Minibinder mutations against an alphaproteobacterial OsmC-like protein

The binder covered a mostly helical surface of an OsmC-like protein from Alphaproteobacteria, where nonpolar side chains lay among lysines and histidines, along with an adjoining loop. All structures and binding effects described here were computed, and none was measured.

Target sequence: MVKPPPTPDIPPSLGGKRALDFVVAQAKADPSAVRTLRCRTVAQGRLSQLNYIRDLPPQPVMEDEPEGILGEAAAPNASEALLAALGSCLSIGIHANALARGIPIRSLELSVEADINMTSVWGAGDLHPKTIGFESIRVAVSIDADASRKVLAAMIKHTVLWSPVANTLHNPVHLDVGLTPATPAVPAAA

Starting binder, 65 residues: RKLTMPEITRNMQARDRQFWAEIDALKASGLDTGAEIDAALDSYWADYEAYEEAMPQGRKDWLAQ

Folding the sequences together gives this model.
């Protein structure tokens, strides 16, 4: 397999030290602030969904279809989307922490892998007892930056410890899934 | 009793804050030589590896129960 090309250089002004300092000051001024993040997932049929987040173009998520269908090329599946969220969160954290410490980064790439047994098929397949969900997740960080490898390793561990997505994955979160009230029936036409 | 994942995470976060405070103090006092930085890193890494070993083996032990 051909290795991917080097990650393009990151512009020095992306996120900017001044912008970061502002965000940090705001967070320290109100450390108990809570934000609600929202996503609206709308099924499209054929195991395809569209995810609406703010005014952004909707993002598709699909489970691969059996042979001969272009599902594997059309969109990530739900488990893959979770890996992308983790990689993105860690990449953002590494950039922010490097910027805070005055460490220029020339390139940054994360490889995210996970192992999962999906034979339960969401409850429709093999239901003998087994672990459901990722058995393990592995993240490899490739970084070119102006700090020793030991300092970079410590900064990466710091990023993982304080990443919202990483913490959501390896610490319990209350999950409340409920059925909304039924829509009233439409009266029959007179 | 065995520590839960949230307890392990908080212990690691506390140690991580201590480590970066130590680095900042060395820089502020002009004692941030390569040897002093390396010593702080070695200590941090040793403690972190101990916590990390408890996590993977903790989950493995958990799943084997």
């Amino acid at each position: 397999m051909v290795k991917p090309p080097p990650t393009p250089d990151i512009p020095p002004s992306l996120g900017g030290k001044r912008a970061l300092d502002f965000v940090v000051a705001q967070a320290k001024a109100d450390p108990s602030a809570v934000r609600t993040l929202r996503c609206r997932t709308v099924a499209q049929g054929r195991l395809s969904q569209l995810n609406y987040i703010r005014d952004l173009p909707p993002q598709p998520v699909m489970e691969d279809e059996p042979e001969g269908i272009l599902g594997e090329a059309a969109a990530p599946n739900a488990s893959e989307a979770l890996l992308a969220a983790l990689g993105s969160c860690l990449s953002i954290g590494i950039h922010a922490n490097a910027l805070a410490r005055g460490i220029p980064i020339r390139s940054l790439e994360l490889s995210v892998e996970a192992d999962i047994n999906m034979t339960s098929v969401w409850g429709a397949g093999d239901l003998h007892p087994k672990t459901i969900g990722f058995e393990s997740i592995r993240v490899a960080v490739s970084i070119d930056a102006d700090a020793s490898r030991k300092v970079l390793a410590a900064m990466i561990k710091h990023t993982v410890l304080w990443s919202p997505v990483a913490n959501t994955l390896h610490n319990p979160v209350h999950l409340d899934v409920g059925l909304t009230p039924a829509t009233p029936a439409v009266p029959a036409a007179a | 009793r065995k520590l839960t994942m949230p307890e392990i995470t908080r212990n690691m976060q506390a140690r991580d804050r201590q480590f970066w405070a130590e680095i900042d103090a060395l820089k502020a006092s002009g004692l941030d030589t390569g040897a002093e930085i390396d010593a702080a890193l070695d200590s941090y890494w040793a403690d972190y590896e101990a916590y990390e070993e408890a996590m993977p083996q903790g989950r493995k032990d958990w799943l084997a129960q």

The binder's first helix lay against target residues including H158, L161 and W162, and its second ran past target K150, A153, A154 and K157. Each trial mutated the best design so far, called the template, and was compared with it. Mutations were carried forward only where stated.

Trial 1 checked T9N with R59Y in silico, and the pair looked like a downgrade. Binder T9, in the first helix, had hydrogen-bonded to target N171, while R59, in the second, had no lasting contact. The variant could not be placed reliably on the target, and neither mutation could be singled out.

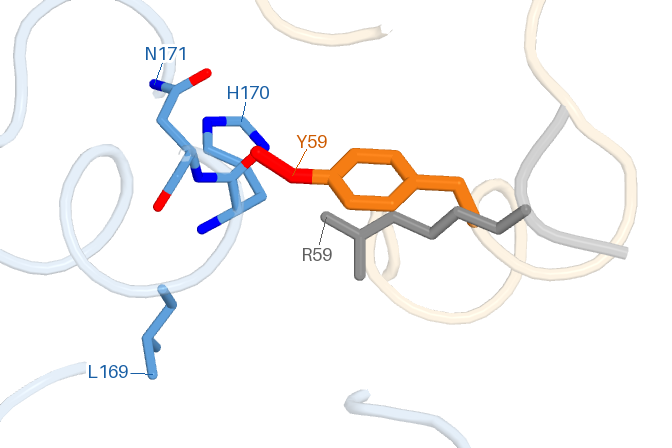
R59Y near target L169, H170 and N171, with the old side chain gray, the new one orange and target residues blue. Here and below, any dashes link polar atoms that lie close in one sampled model; the description keeps to bonds found in a majority of the models.

In trial 2, the variant with D16E and Y44L lost much of its predicted affinity. Binder D16, in the first helix, had hydrogen-bonded to target H158 and W162, and Y44, in the second, had rested on target A154. No dependable binding arrangement emerged. A longer acid may have overshot its partners, though losing the aromatic ring could also have mattered.

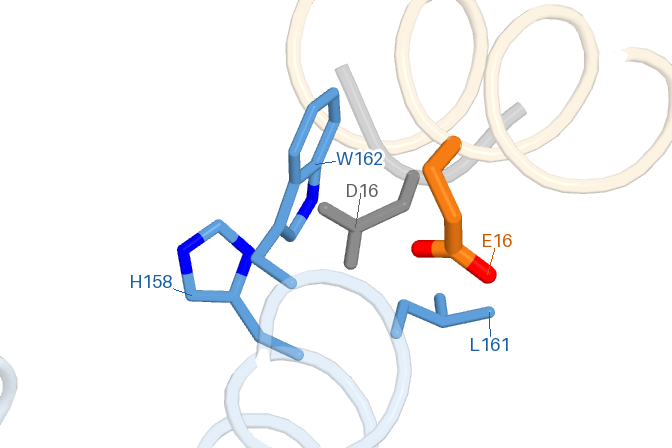
D16E laid onto the template's pose, beside target H158, L161 and W162.

Grafting D16T alone onto the template in trial 3 loosened its modelled grip. The binder's position again became uncertain. Threonine lacks a carboxylate, so it probably could not reproduce aspartate's hydrogen bonds to target H158 and W162.

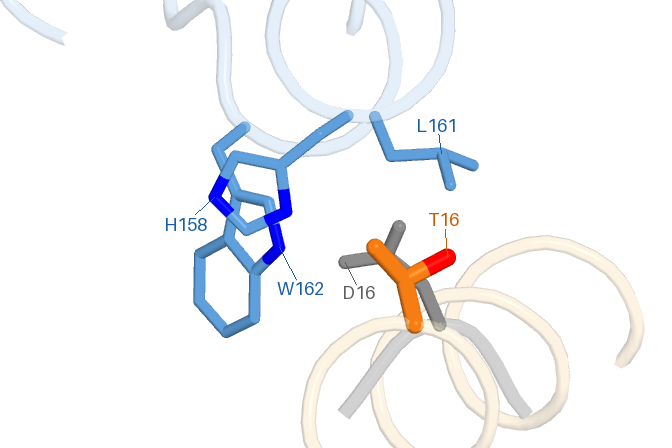
D16T beside target H158, L161 and W162.

In trial 4, predicted binding by the variant with M12L and P56L surpassed that of the template. Binder residue 12, in the first helix, leaned on target L161 before and after, and residue 56 had no stable contact in either form. Removing a proline may have steadied the second helix, but that change was not tested alone. Both mutations entered the template.

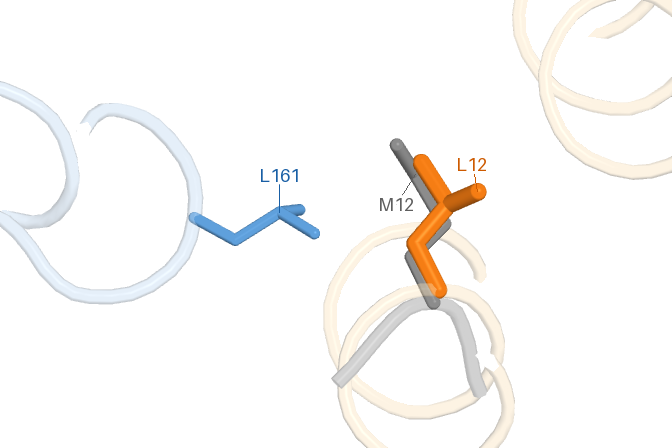
M12L beside target L161.

Trial 5 paired T9N with L41P, which computed as a large downgrade. In this template binder T9 only grazed target N167, H170 and N171, while L41, in the second helix, lay against target K150. The variant found no convincing placement. Proline lacks the backbone NH that a helix relies on and may have distorted this one, although T9N could have contributed.

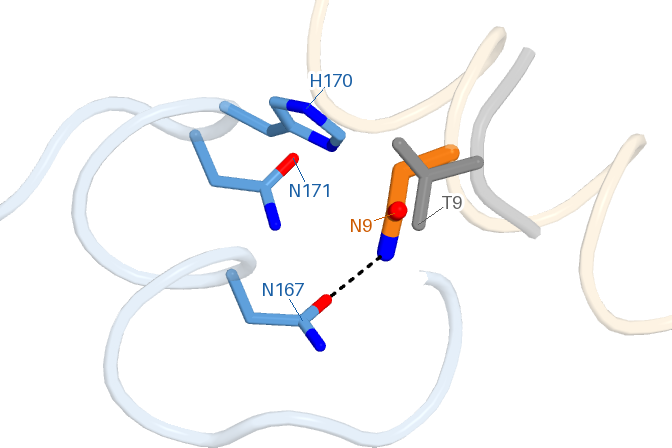
T9N near target N167, H170 and N171.

The W20F variant in trial 6 lost predicted affinity. Binder W20, in the first helix, had covered target R101, A154 and H158. Phenylalanine kept R101 and H158 but no longer reached A154, suggesting that the larger indole ring was better able to span this patch.

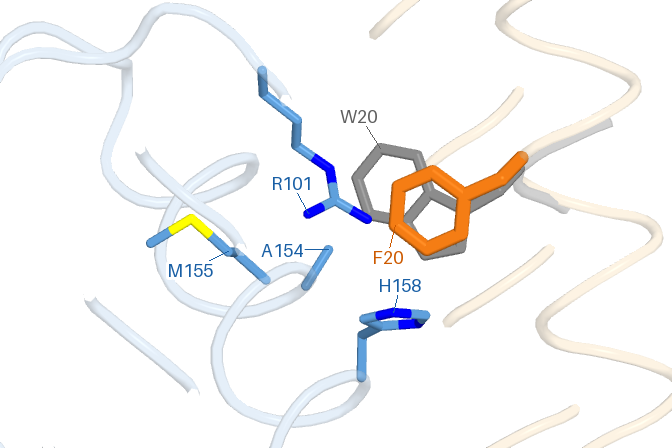
W20F among target R101, A154, M155 and H158.

Adding E52Q to the template in trial 7 weakened its predicted hold. Binder E52, in the second helix, had brushed target K157, whereas glutamine made no persistent contact. The two are similar in size, so the negative charge near the lysine was probably useful even without close contact.

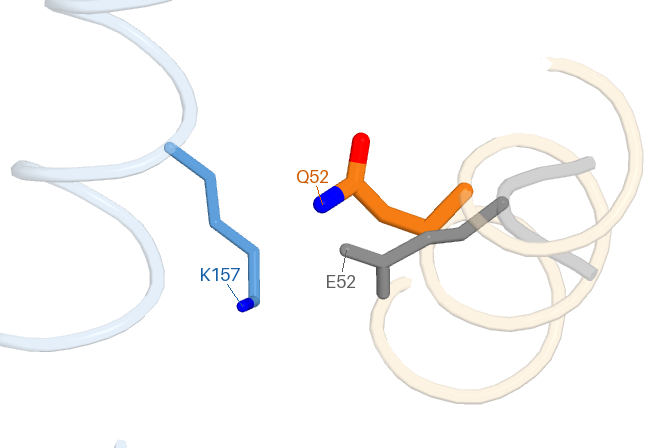
E52Q near target K157.

In trial 8, modelled binding with L12Y and D24E trailed that of the template. Tyrosine still met target L161, and residue 24, also in the first helix, engaged the target in neither form. Binder Q13 gained contact with target L161 while binder Y48 lost it. The bulky ring may have crowded Y48 away, but its effect was not separated from that of D24E.

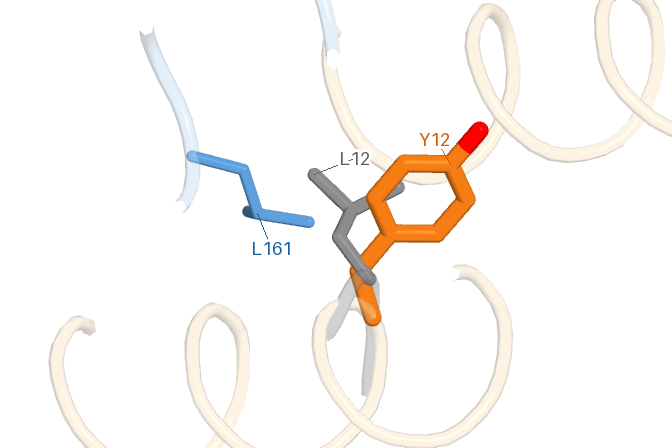
L12Y beside target L161.

Checked in silico, Y48K in trial 9 looked like a severe downgrade. Binder Y48, in the second helix, had lain across target K157 and L161, and without it the complex was poorly defined. Lysine removed a broad ring and brought a positive charge toward the target's own lysine, both plausible costs.

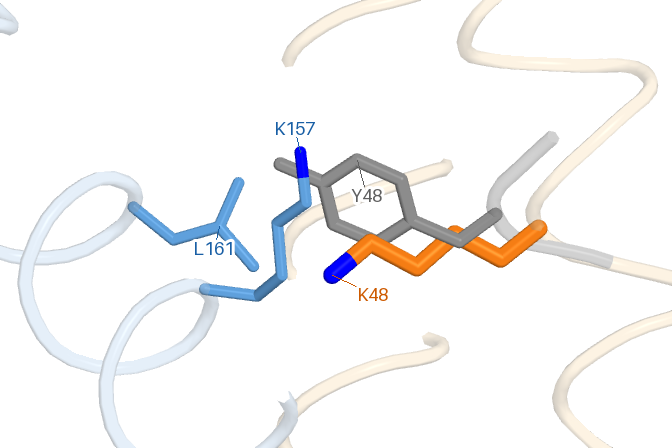
Y48K laid onto the template's pose, beside target K157 and L161.

The L12K variant in trial 10 dropped sharply in predicted affinity. Binder L12 had made a nonpolar contact with target L161, and the lysine version had no trustworthy fit. A charged group was probably unwelcome against that leucine, especially with target K157 nearby.

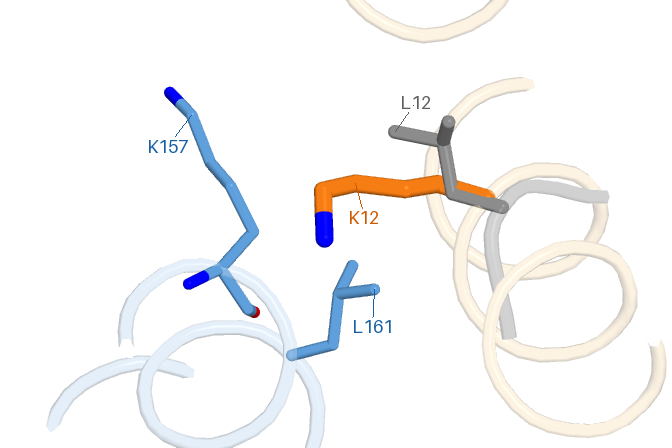
L12K laid onto the template's pose, near target K157 and L161.

Grafting W45L onto the template in trial 11 greatly improved its modelled grip. Binder W45, in the second helix, had touched target A153 and K157. Leucine kept these and added K150 and A154. Elsewhere, binder Q13 reached target L161, binder L41 reached target V151, and binder Y48 gained a hydrogen bond to the backbone of target K157. The smaller side chain apparently let the helices settle closer over the target's alanines. W45L was carried forward.

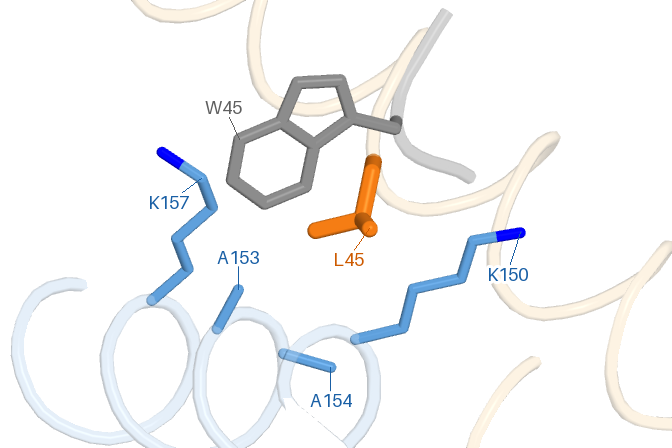
W45L among target K150, A153, A154 and K157.

In trial 12, predicted binding with D42E and M55F, both in the second helix, fell behind the template's. Glutamate preserved the salt bridge to target K150 and also pressed against that side chain, while phenylalanine met target H170 as methionine had. However, binder D38 lost its salt bridge to K150, and binder L45 lost touch with target A154. Those losses may explain the result, but could not be assigned to either mutation.

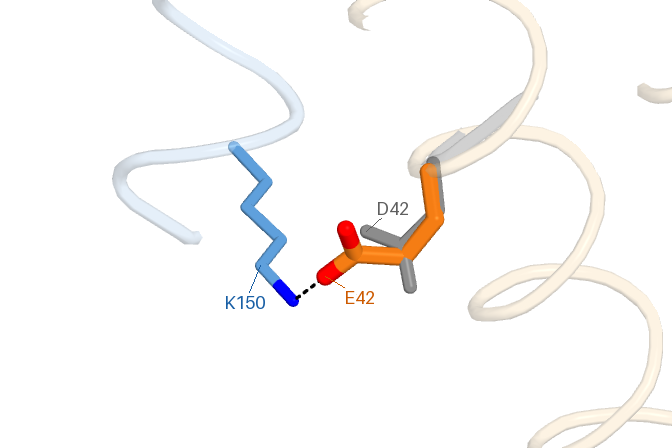
D42E beside target K150.

Trial 13 checked L63I computationally, and it looked like a wash. Binder L63, near the end of the second helix, had rested on T131 in a target loop. Isoleucine did not maintain that contact, which therefore seemed to contribute little. The template kept its leucine.

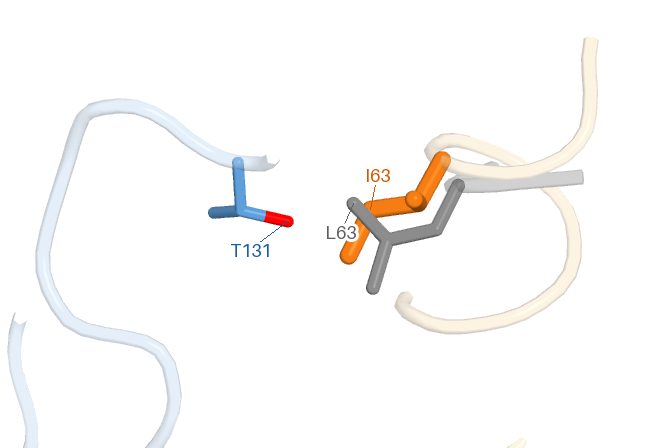
L63I near target T131.

The E52W variant in trial 14 was predicted to lose affinity. In this template binder E52 formed a salt bridge with target K157, which tryptophan exchanged for contact with target H170. As with glutamine, the likely cost was the missing negative charge, and the new contact did not appear to repay it.

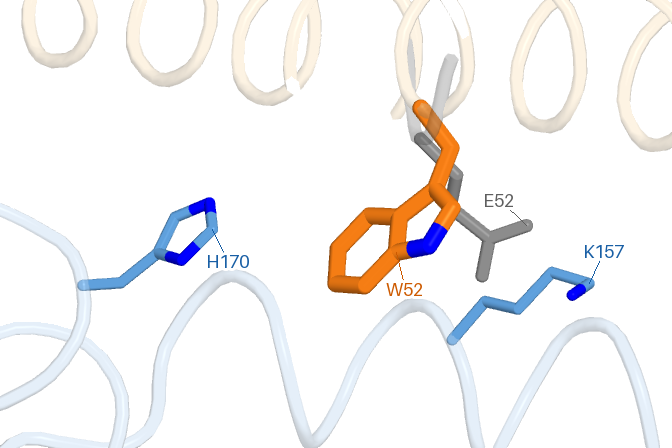
E52W near target K157 and H170.

Putting L12M into the template in trial 15 tightened its predicted grip. This restored the starting residue, and both side chains lay against target L161. Binder L45 lost its contact with target K157, so the contacts did not explain the gain. The result hinted that P56L had driven the improvement in trial 4, although W45L might since have changed what fitted at position 12. Methionine was retained.

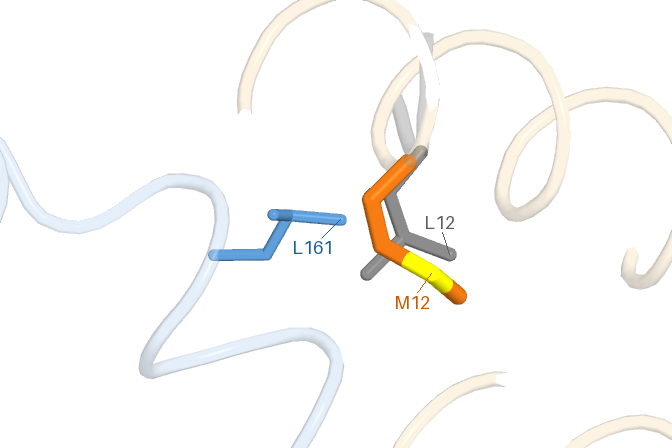
L12M beside target L161.

In trial 16, computed binding with D38Y and Y51L trailed far behind the template's. On the second helix, binder D38 had formed a salt bridge with target K150, and binder Y51 had contacted target L161. The variant had no clear position on the target. Losing either the charge pair or the aromatic surface could have been responsible.

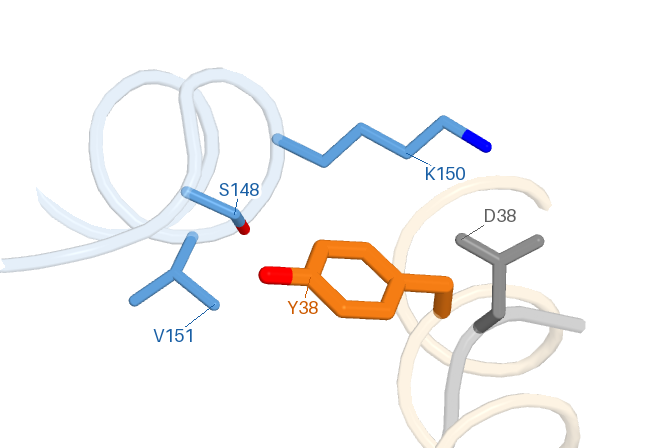
D38Y laid onto the template's pose, near target S148, K150 and V151.

Trial 17 checked D38W alone in silico, and it looked like a major downgrade. Tryptophan could not replace the salt bridge to target K150, and no reliable complex was obtained. Together with trial 16, this suggested that the position suited a small acid, though lost charge and added bulk could not be told apart.

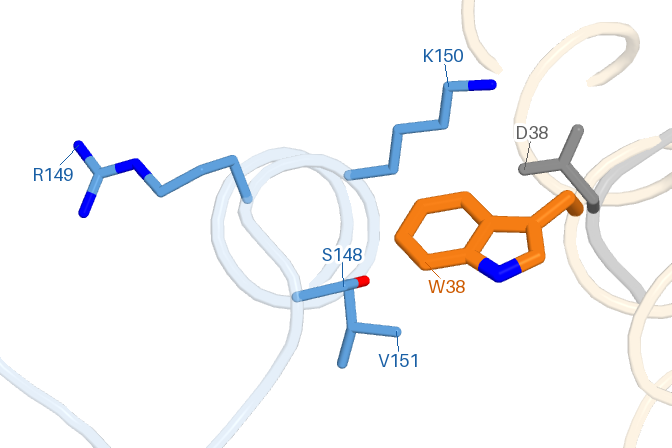
D38W laid onto the template's pose, near target S148, R149, K150 and V151.

The best design overall came from trial 15. It differed from the start by W45L and P56L, was predicted to bind far better, and had a confidently modelled interface.

Final binder: RKLTMPEITRNMQARDRQFWAEIDALKASGLDTGAEIDAALDSYLADYEAYEEAMLQGRKDWLAQ

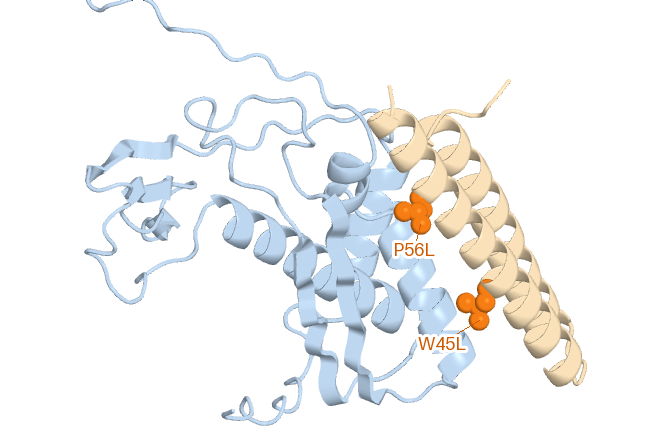
The final complex, with the target pale blue, the binder pale orange and side chains that differ from the start as orange spheres.

The predictions favored a binder with closely fitted nonpolar side chains along the target helix. That meant leucine rather than tryptophan at binder position 45, over target A153 and A154, but tryptophan rather than phenylalanine at position 20, across target R101, A154 and H158. Around target L161, the preferred design had flexible, nonpolar M12 and aromatic Y48 and Y51, though Y51 was never changed alone. Its polar contacts came largely from acids: binder D16 hydrogen-bonded to target H158 and W162, binder D38 and D42 paired with target K150, and binder E52 paired with target K157.

The predictions argued against lysine at binder positions 12 and 48, bulky aromatics at 38, and removing the negative charge at 16 or 52. On the weaker evidence of paired mutations, they also discouraged longer acids at 16 and 42, tyrosine at 12, asparagine at 9, and proline within the second helix.